Researcher: The target is a MOSC domain-containing protein: MEKKISMATIVSINISGSGGVPKLPLKTAIVRFEGVEGDLNRFRTERKNGDPGRAVSIFSMERILQLQEEGHPIDIGTAGENFTIEGIDWPKMEVGMMIRFGSTLIRLSEPCAPCSKIGGSFMENEFSRIDQNKRSGWSRWSASVIEEGAVSVGDAVYLEDI

The starting nanobody, numbered sequentially like the target, is: QVQLQESGGGLVQAGGSLRLSCVASGRTISDDVMVWFRQAPGKERKFVAAIWLGSISYAESVKGRFTISRDNAKNTVHLQMNSLKPEDTAVYYCHSNKYGDRADYWGKGTQVTVSS

Predicted complex (target, then binder):
């Protein structure tokens, strides 16, 4: 059964085998409960003890573009998101929302707090520019993987009601 | 020059089997994400199976019937297709992409036709 038609699309899939930022692209990726295959999520591994609620992360293509127009050196994957998505109504994202793309399903767990590791993406290291507490709707989101699968660039993204 | 060349397609009756191969030249694919897609006439290209390192993923519609494998010594990826159904009829494409590389590569496709 198909949910409401979504205008959202996977623009890029980004991983880092050594951890940290920037994450670099793949056209098709395998998604496991632990995260995207080949990706080392140092924040989850080092600070959250492998928390499944932080298996993957998503971010707005529109926010990246707007920050670039303001002069920030941010680009796809430089803030460490696994999935760069266009077309989501980011101010309406909430904990517990389910998002489907490719053959995978994820559940939003929390906004990602930015830190100095992504400071290079911002003029004067102003990484708080994407802090949800300061600018609602501007953060990345962490999510758990509910259904493992695969995802390709260009896949449609659907928001599912519970 | 990089080439992906699929083979092993053909006409088969429902319930039958086919084994597709994708041989790469011009690049080593052992570290690539290797993917099979398929495209039925008039439809979008759809994911079938992927293999990367030690991980494999299948589209739900083919789980239990199709098996992807890789032979690094021969620079080849295979798709064993068992219990074929008419809805598996499509052109099957091999795709290769590498982490951190913007380039990706497609084969020309091989036709699979499953008759009832």
């Amino acid at each position: 059964m198909e949910k409401k038609i979504s205008m959202a699309t996977i623009v890029s899939i980004n991983i880092s085998g050594s951890g940290g930022v920037p994450k670099l692209p793949l056209k098709t990726a395998i998604v496991r409960f632990e995260g995207v295959e080949g990706d080392l999520n140092r924040f989850r591994t080092e600070r959250k003890n492998g928390d499944p609620g932080r298996a993957v992360s998503i971010f707005s293509m529109e926010r990246i573009l707007q920050l670039q127009e303001e002069g920030h050196p941010i680009d796809i994957g430089t803030a460490g998101e696994n999935f760069t998505i266009e077309g989501i109504d980011w101010p309406k994202m909430e904990v517990g929302m389910m998002i489907r793309f490719g053959s995978t399903l994820i559940r939003l767990s929390e906004p990602c707090a930015p830190c100095s590791k992504i400071g290079g993406s911002f003029m004067e290291n102003e990484f708080s520019r994407i802090d949800q507490n300061k600018r609602s709707g501007w953060s990345r989101w962490s999510a758990s993987v509910i259904e493992e699968g695969a995802v390709s660039v260009g896949d449609a993204v659907y928001l599912e009601d519970i | 020059q990089v080439q992906l060349q699929e083979s092993g397609g053909g006409l088969v009756q429902a319930g039958g089997s086919l084994r597709l191969s994708c041989v790469a030249s011009g690049r080593t694919i052992s570290d690539d994400v290797m993917v099979w897609f398929r495209q039925a006439p008039g439809k979008e290209r759809k994911f079938v199976a992927a293999i990367w390192l030690g991980s494999i993923s299948y589209a739900e519609s083919v789980k239990g019937r199709f098996t992807i494998s890789r032979d690094n010594a021969k620079n080849t990826v295979h798709l064993q297709m068992n219990s074929l159904k008419p809805e598996d009829t499509a052109v099957y494409y091999c795709h290769s992409n590498k982490y951190g590389d913007r380039a990706d590569y497609w084969g020309k496709g091989t036709q699979v036709t499953v008759s009832s």

Modeller: All structures and outcomes here are computed predictions, not measurements.

Researcher: What do S57D and Y99A do to the nanobody?

Modeller: The modelled interaction gets weaker. Ser57 in CDR2 originally rests on the target's Ile30, while Tyr99 in CDR3 packs against its Ile15, Ser16 and Leu24 and hydrogen-bonds to its Gly17 backbone. The variant has no reliable placement, though a charge beside isoleucine is plausibly unfavorable.

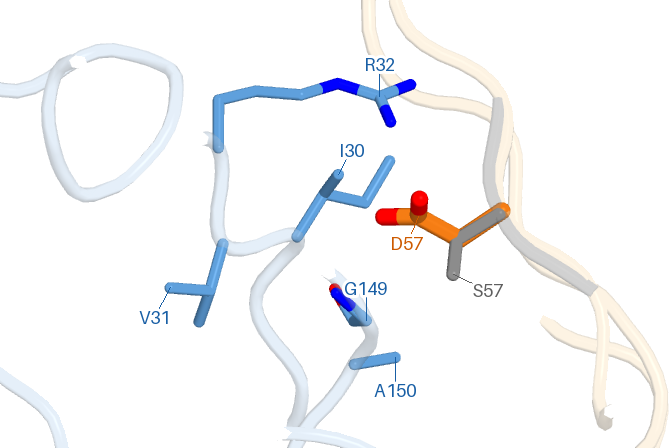
S57D on the earlier pose near target Ile30 and Ala150, with old side chains gray, new ones orange and target residues blue. Only one of the repeated predictions is pictured each time, with dashes for its possible hydrogen bonds; some don't hold up in repeat predictions, and the text doesn't count them.

Researcher: And Y99G with G100L in CDR3?

Modeller: They are predicted to weaken binding. The tyrosine ring goes, and leucine replaces a glycine whose backbone hydrogen-bonds to that of the target's Pro25. Either could disturb the loop, and no dependable pose emerges.

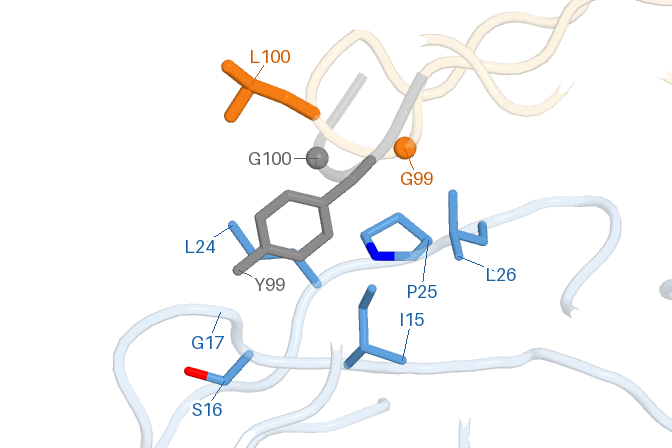
Y99G and G100L on the earlier pose, near target Ile15, Leu24 and Pro25.

Researcher: What about S55A, K98M, G100S and R102S?

Modeller: The set is predicted to be deleterious, with an uncertain pose. Alanine cannot keep Ser55's hydrogen bond to the target's Glu37. However, Gly100 changes too, as do Lys98 and Arg102, which graze the target's Pro25 and Lys27 respectively, so the cause is unclear.

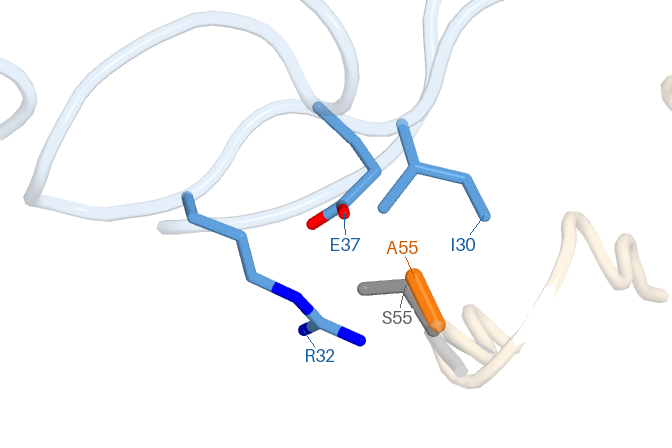
S55A on the earlier pose, near target Ile30, Arg32 and Glu37.

Researcher: How do I51R and G100I fare?

Modeller: Predicted binding weakens. Ile51 in CDR2 only brushes the target's Ile30. A branched residue at 100 might strain the backbone meeting the target's Pro25, but there is no trustworthy pose to check.

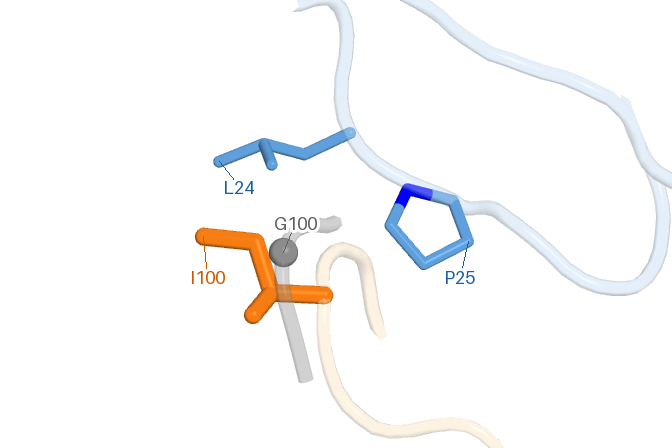
G100I beside target Leu24 and Pro25.

Researcher: What of I56V with Y99F?

Modeller: The modelled interaction weakens, and the placement is unresolved. Residue 56 binds the target's Arg32 through its backbone, which valine retains. Phenylalanine lacks the hydroxyl that presumably reaches the target's Gly17, but neither mutation is isolated.

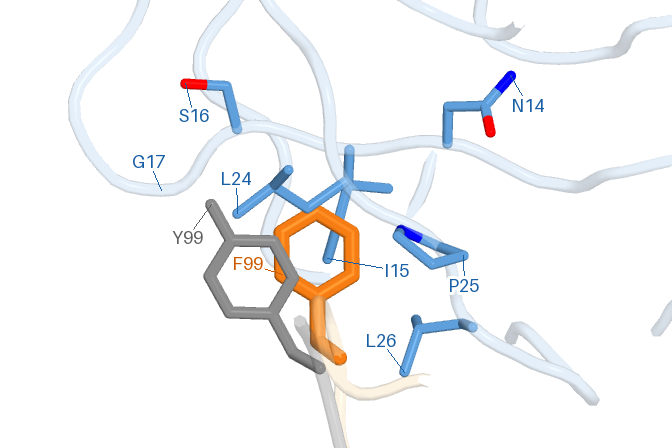
Y99F on the earlier pose, near target Ile15, Gly17 and Leu24.

Researcher: And K98P with D104Q?

Modeller: This pair is predicted to be deleterious. Proline restricts the CDR3 backbone, and glutamine removes Asp104's negative charge beside the target's Lys27. Both could matter, although the variant settles into no clear pose.

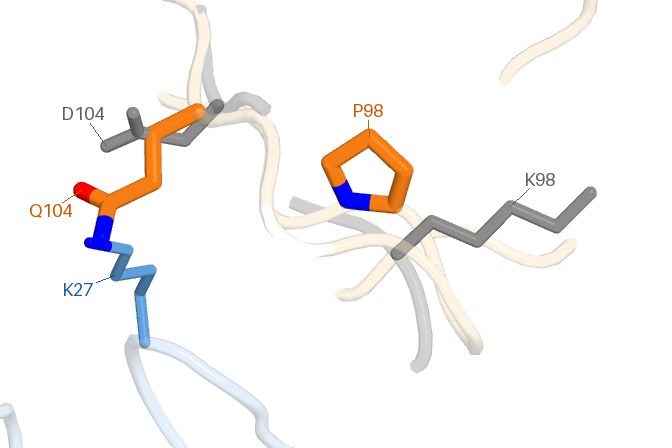
D104Q and K98P on the earlier pose, with target Lys27.

Researcher: What happens with I56R and G100A?

Modeller: Together they are predicted to be neutral, so the starting design remains the incumbent. Arg56 keeps the backbone hydrogen bond to the target's Arg32. Ala100 keeps the one to its Pro25 and adds packing on its Leu24, so glycine is apparently not essential.

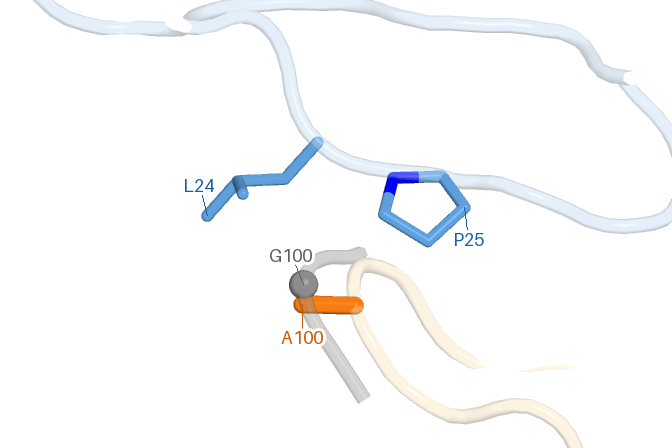
G100A beside target Leu24 and Pro25.

Researcher: And D101S alone?

Modeller: The modelled interaction is about as strong as before, and the incumbent stays. Asp101 in CDR3 skims the target's Pro25, whereas Ser101 makes a backbone hydrogen bond to its Lys27. The pose differs, so this is more than a bond added to the old interface.

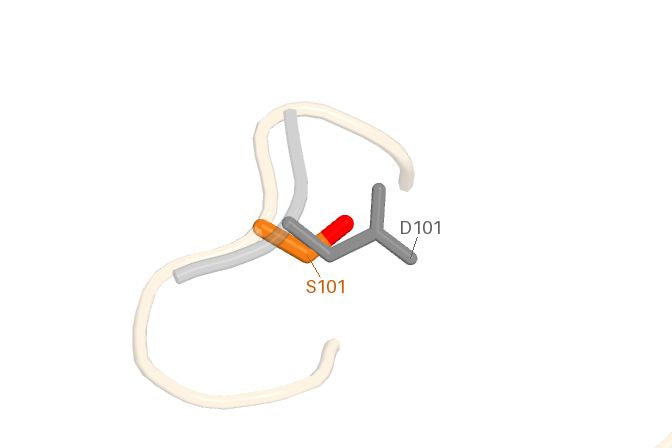
D101S, with the old binder laid onto the new pose and no target residue close enough to draw.

Researcher: What does Y99R do?

Modeller: It is predicted to be neutral and is not kept. In another altered pose, Arg99 trades the tyrosine's contacts around the target's Ile15 for packing on its Pro25 and a hydrogen bond to its Ile76 backbone. That says little about arginine in the original site.

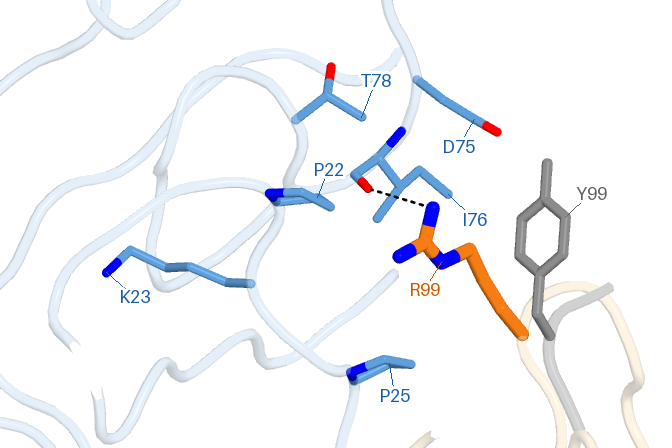
Y99R near target Pro25 and Ile76, with the old binder laid onto the new pose.

Researcher: How about W52K and N97Y?

Modeller: They are predicted to weaken binding, leaving no credible pose. Trp52 in CDR2 spans the target's Ile15, Leu26, Glu37 and Gly38, a surface lysine may cover poorly. Asn97 in CDR3 lies against the target's Lys27 and hydrogen-bonds to its backbone, where tyrosine may not fit.

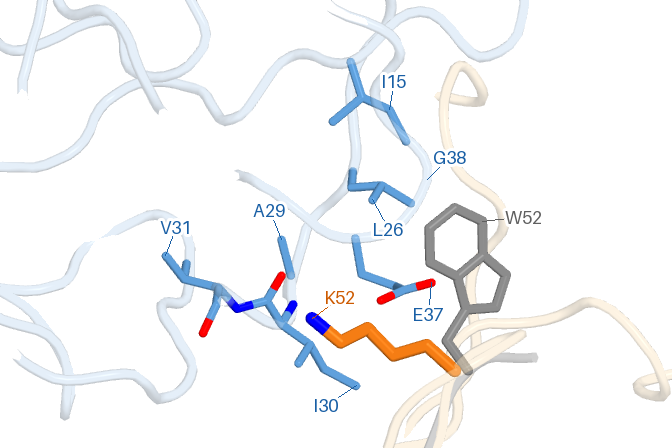
W52K on the earlier pose, near target Ile15, Leu26, Glu37 and Gly38.

Researcher: And H95N?

Modeller: The modelled interaction gets much stronger, making this the incumbent. His95, at the base of CDR3, has only a glancing contact with the target's Lys27, and Asn95 has no consistent contact. The contacts don't explain the gain; perhaps the smaller residue lets the loop sit better.

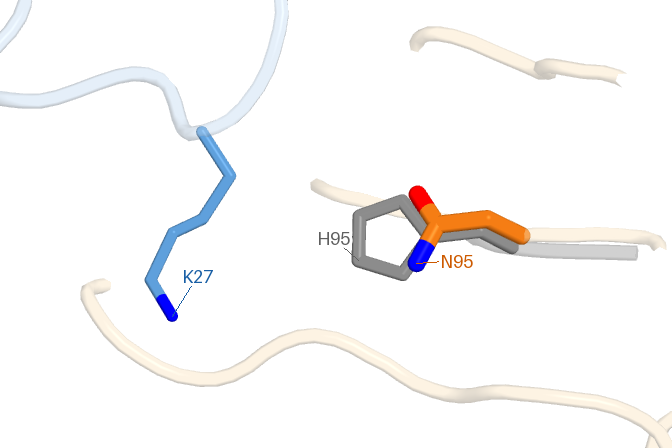
H95N with target Lys27.

Researcher: On that background, what do A50V, W52Y, S57I and Y99A do?

Modeller: They are predicted to strengthen binding, and all carry forward. Val50 stays on the target's Ile30, and Ile57 extends from that residue to its Gly149 and Ala150, plausibly improving hydrophobic coverage. Tyr52 keeps the target's Glu37 and Gly38 but gives up its Ile15 and Leu26.

Ala99 keeps only packing on the target's Ile15, losing its Leu24 and the hydrogen bonds to its Ile15 and Gly17 backbones. The nanobody's Arg102 also loses a backbone bond to the target's Lys27. No single mutation earns the credit, but Tyr99 appears dispensable here, although Y99A was part of the weaker first round.

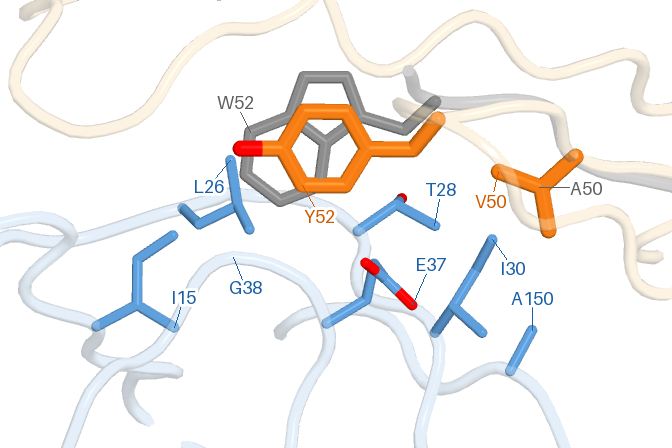
W52Y and A50V near target Ile30, Glu37 and Gly38.

Researcher: What about V50A, L53D, N97S and A99E?

Modeller: Predicted binding gets much weaker. Leu53 in CDR2 packs against the target's Glu37, while Asp53 makes no lasting contact, possibly through charge repulsion. Ser97 still touches the target's Lys27 and bonds to its Thr28 backbone, but loses Asn97's bond to the Lys27 backbone.

Ala50 and Glu99 still meet the target's Ile30 and Ile15 respectively. Elsewhere, Ser55 leaves the target's Ile30, and Ile57 swaps its Ala150 for its Glu148. The blame cannot be apportioned.

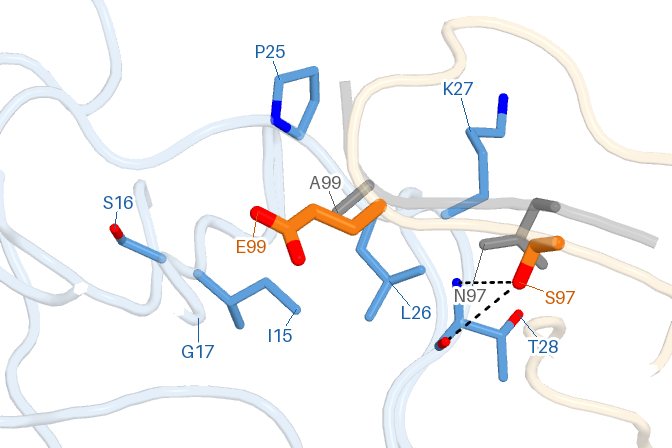
A99E and N97S near target Ile15, Lys27 and Thr28.

Researcher: And I57L alone?

Modeller: It is predicted to be strongly deleterious. Leu57 keeps the target's Gly149 but loses its Ile30 and Ala150, and Leu53 comes off its Glu37. Leucine matches isoleucine in size but branches farther from the backbone, so shape probably matters here.

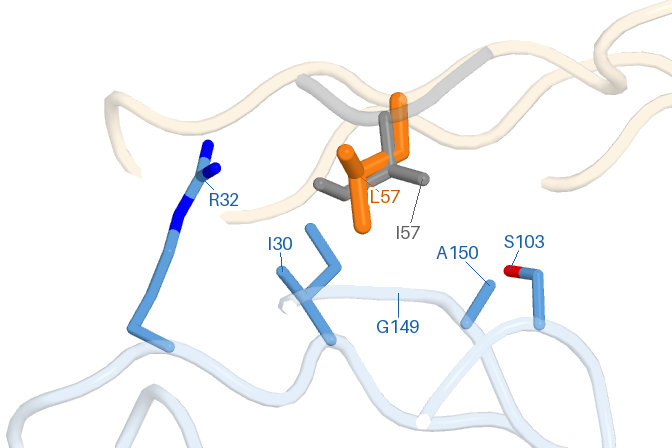
I57L near target Ile30, Gly149 and Ala150.

Researcher: How does V33I fare?

Modeller: The modelled interaction gets far weaker. Like valine, Ile33 in CDR1 lies against the target's Leu26 and Thr28, but Leu53 loses its hold on the target's Glu37. The extra carbon may nudge neighboring CDR2 out of place.

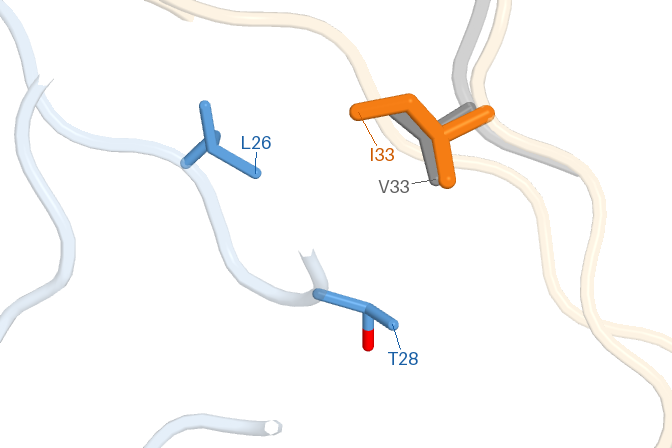
V33I beside target Leu26 and Thr28.

Researcher: What do I51E and I56T do?

Modeller: They are predicted to be beneficial and join the incumbent. Residue 51 just grazes the target's Ile30 before and after. Ile56 also only grazes it in the preceding design, whereas Thr56 regains the backbone hydrogen bond to the target's Arg32. Better seating of CDR2 is plausible, though either mutation could be responsible.

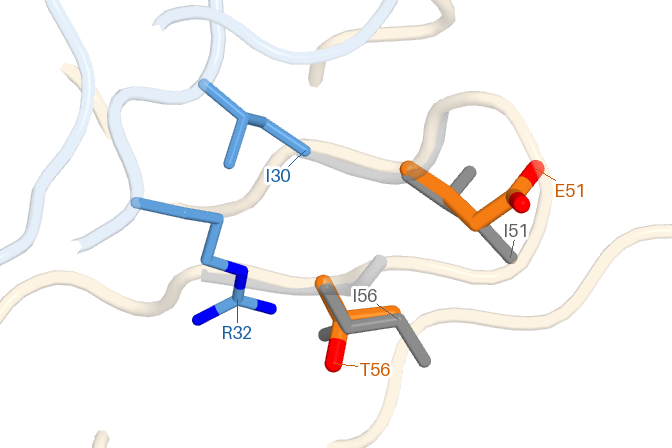
I56T and I51E near target Ile30 and Arg32.

Researcher: And V33G?

Modeller: It is predicted to weaken binding greatly, and no convincing pose remains. Glycine removes the side chain resting on the target's Leu26 and Thr28. Since isoleucine also fares badly, the site seems to need something close to valine's size.

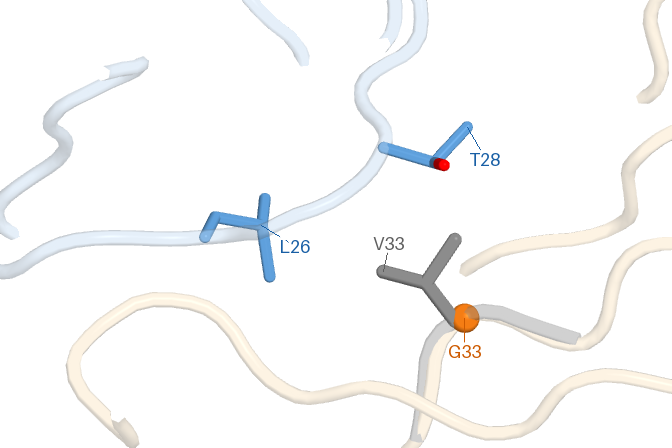
V33G on the earlier pose, with target Leu26 and Thr28.

Researcher: Which design is best overall?

Modeller: The incumbent with A50V, I51E, W52Y, I56T, S57I, H95N and Y99A has a confidently modelled interface and much stronger predicted binding than the start: QVQLQESGGGLVQAGGSLRLSCVASGRTISDDVMVWFRQAPGKERKFVAVEYLGSTIYAESVKGRFTISRDNAKNTVHLQMNSLKPEDTAVYYCNSNKAGDRADYWGKGTQVTVSS

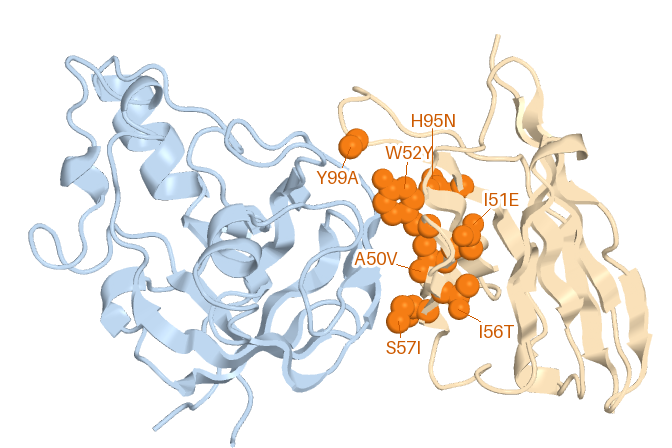
The final complex, with the target pale blue, the nanobody pale orange and its changed side chains as orange spheres.

Researcher: What does this target want from a binder?

Modeller: The predictions favor closely fitted nonpolar side chains on its strands: Val33 and Val35 on its Thr28, Val50 and Ile57 on its Ile30, and Ile57 and framework Phe47 on its Ala150.

Its loops suit a mix of packing and hydrogen bonds. The nanobody's Tyr52, Leu53 and Ser55 surround the target's Glu37, with the serine hydrogen-bonding to it. Asn97 bonds to the target's Lys27 and Thr28 backbones, and Asp104 lies against that lysine. The backbones of Thr56 and Gly100 hold the target's Arg32 and Pro25, and a small Ala99 suffices on its Ile15. Asparagine is strongly favored over histidine at 95, despite making no steady contact.

The clearest things to avoid in the binder are resizing Val33 and putting leucine at 57. Acidic residues at 53 or 57 and bulky ones at 97 or 100 also look unfavorable, though they appear only alongside other mutations.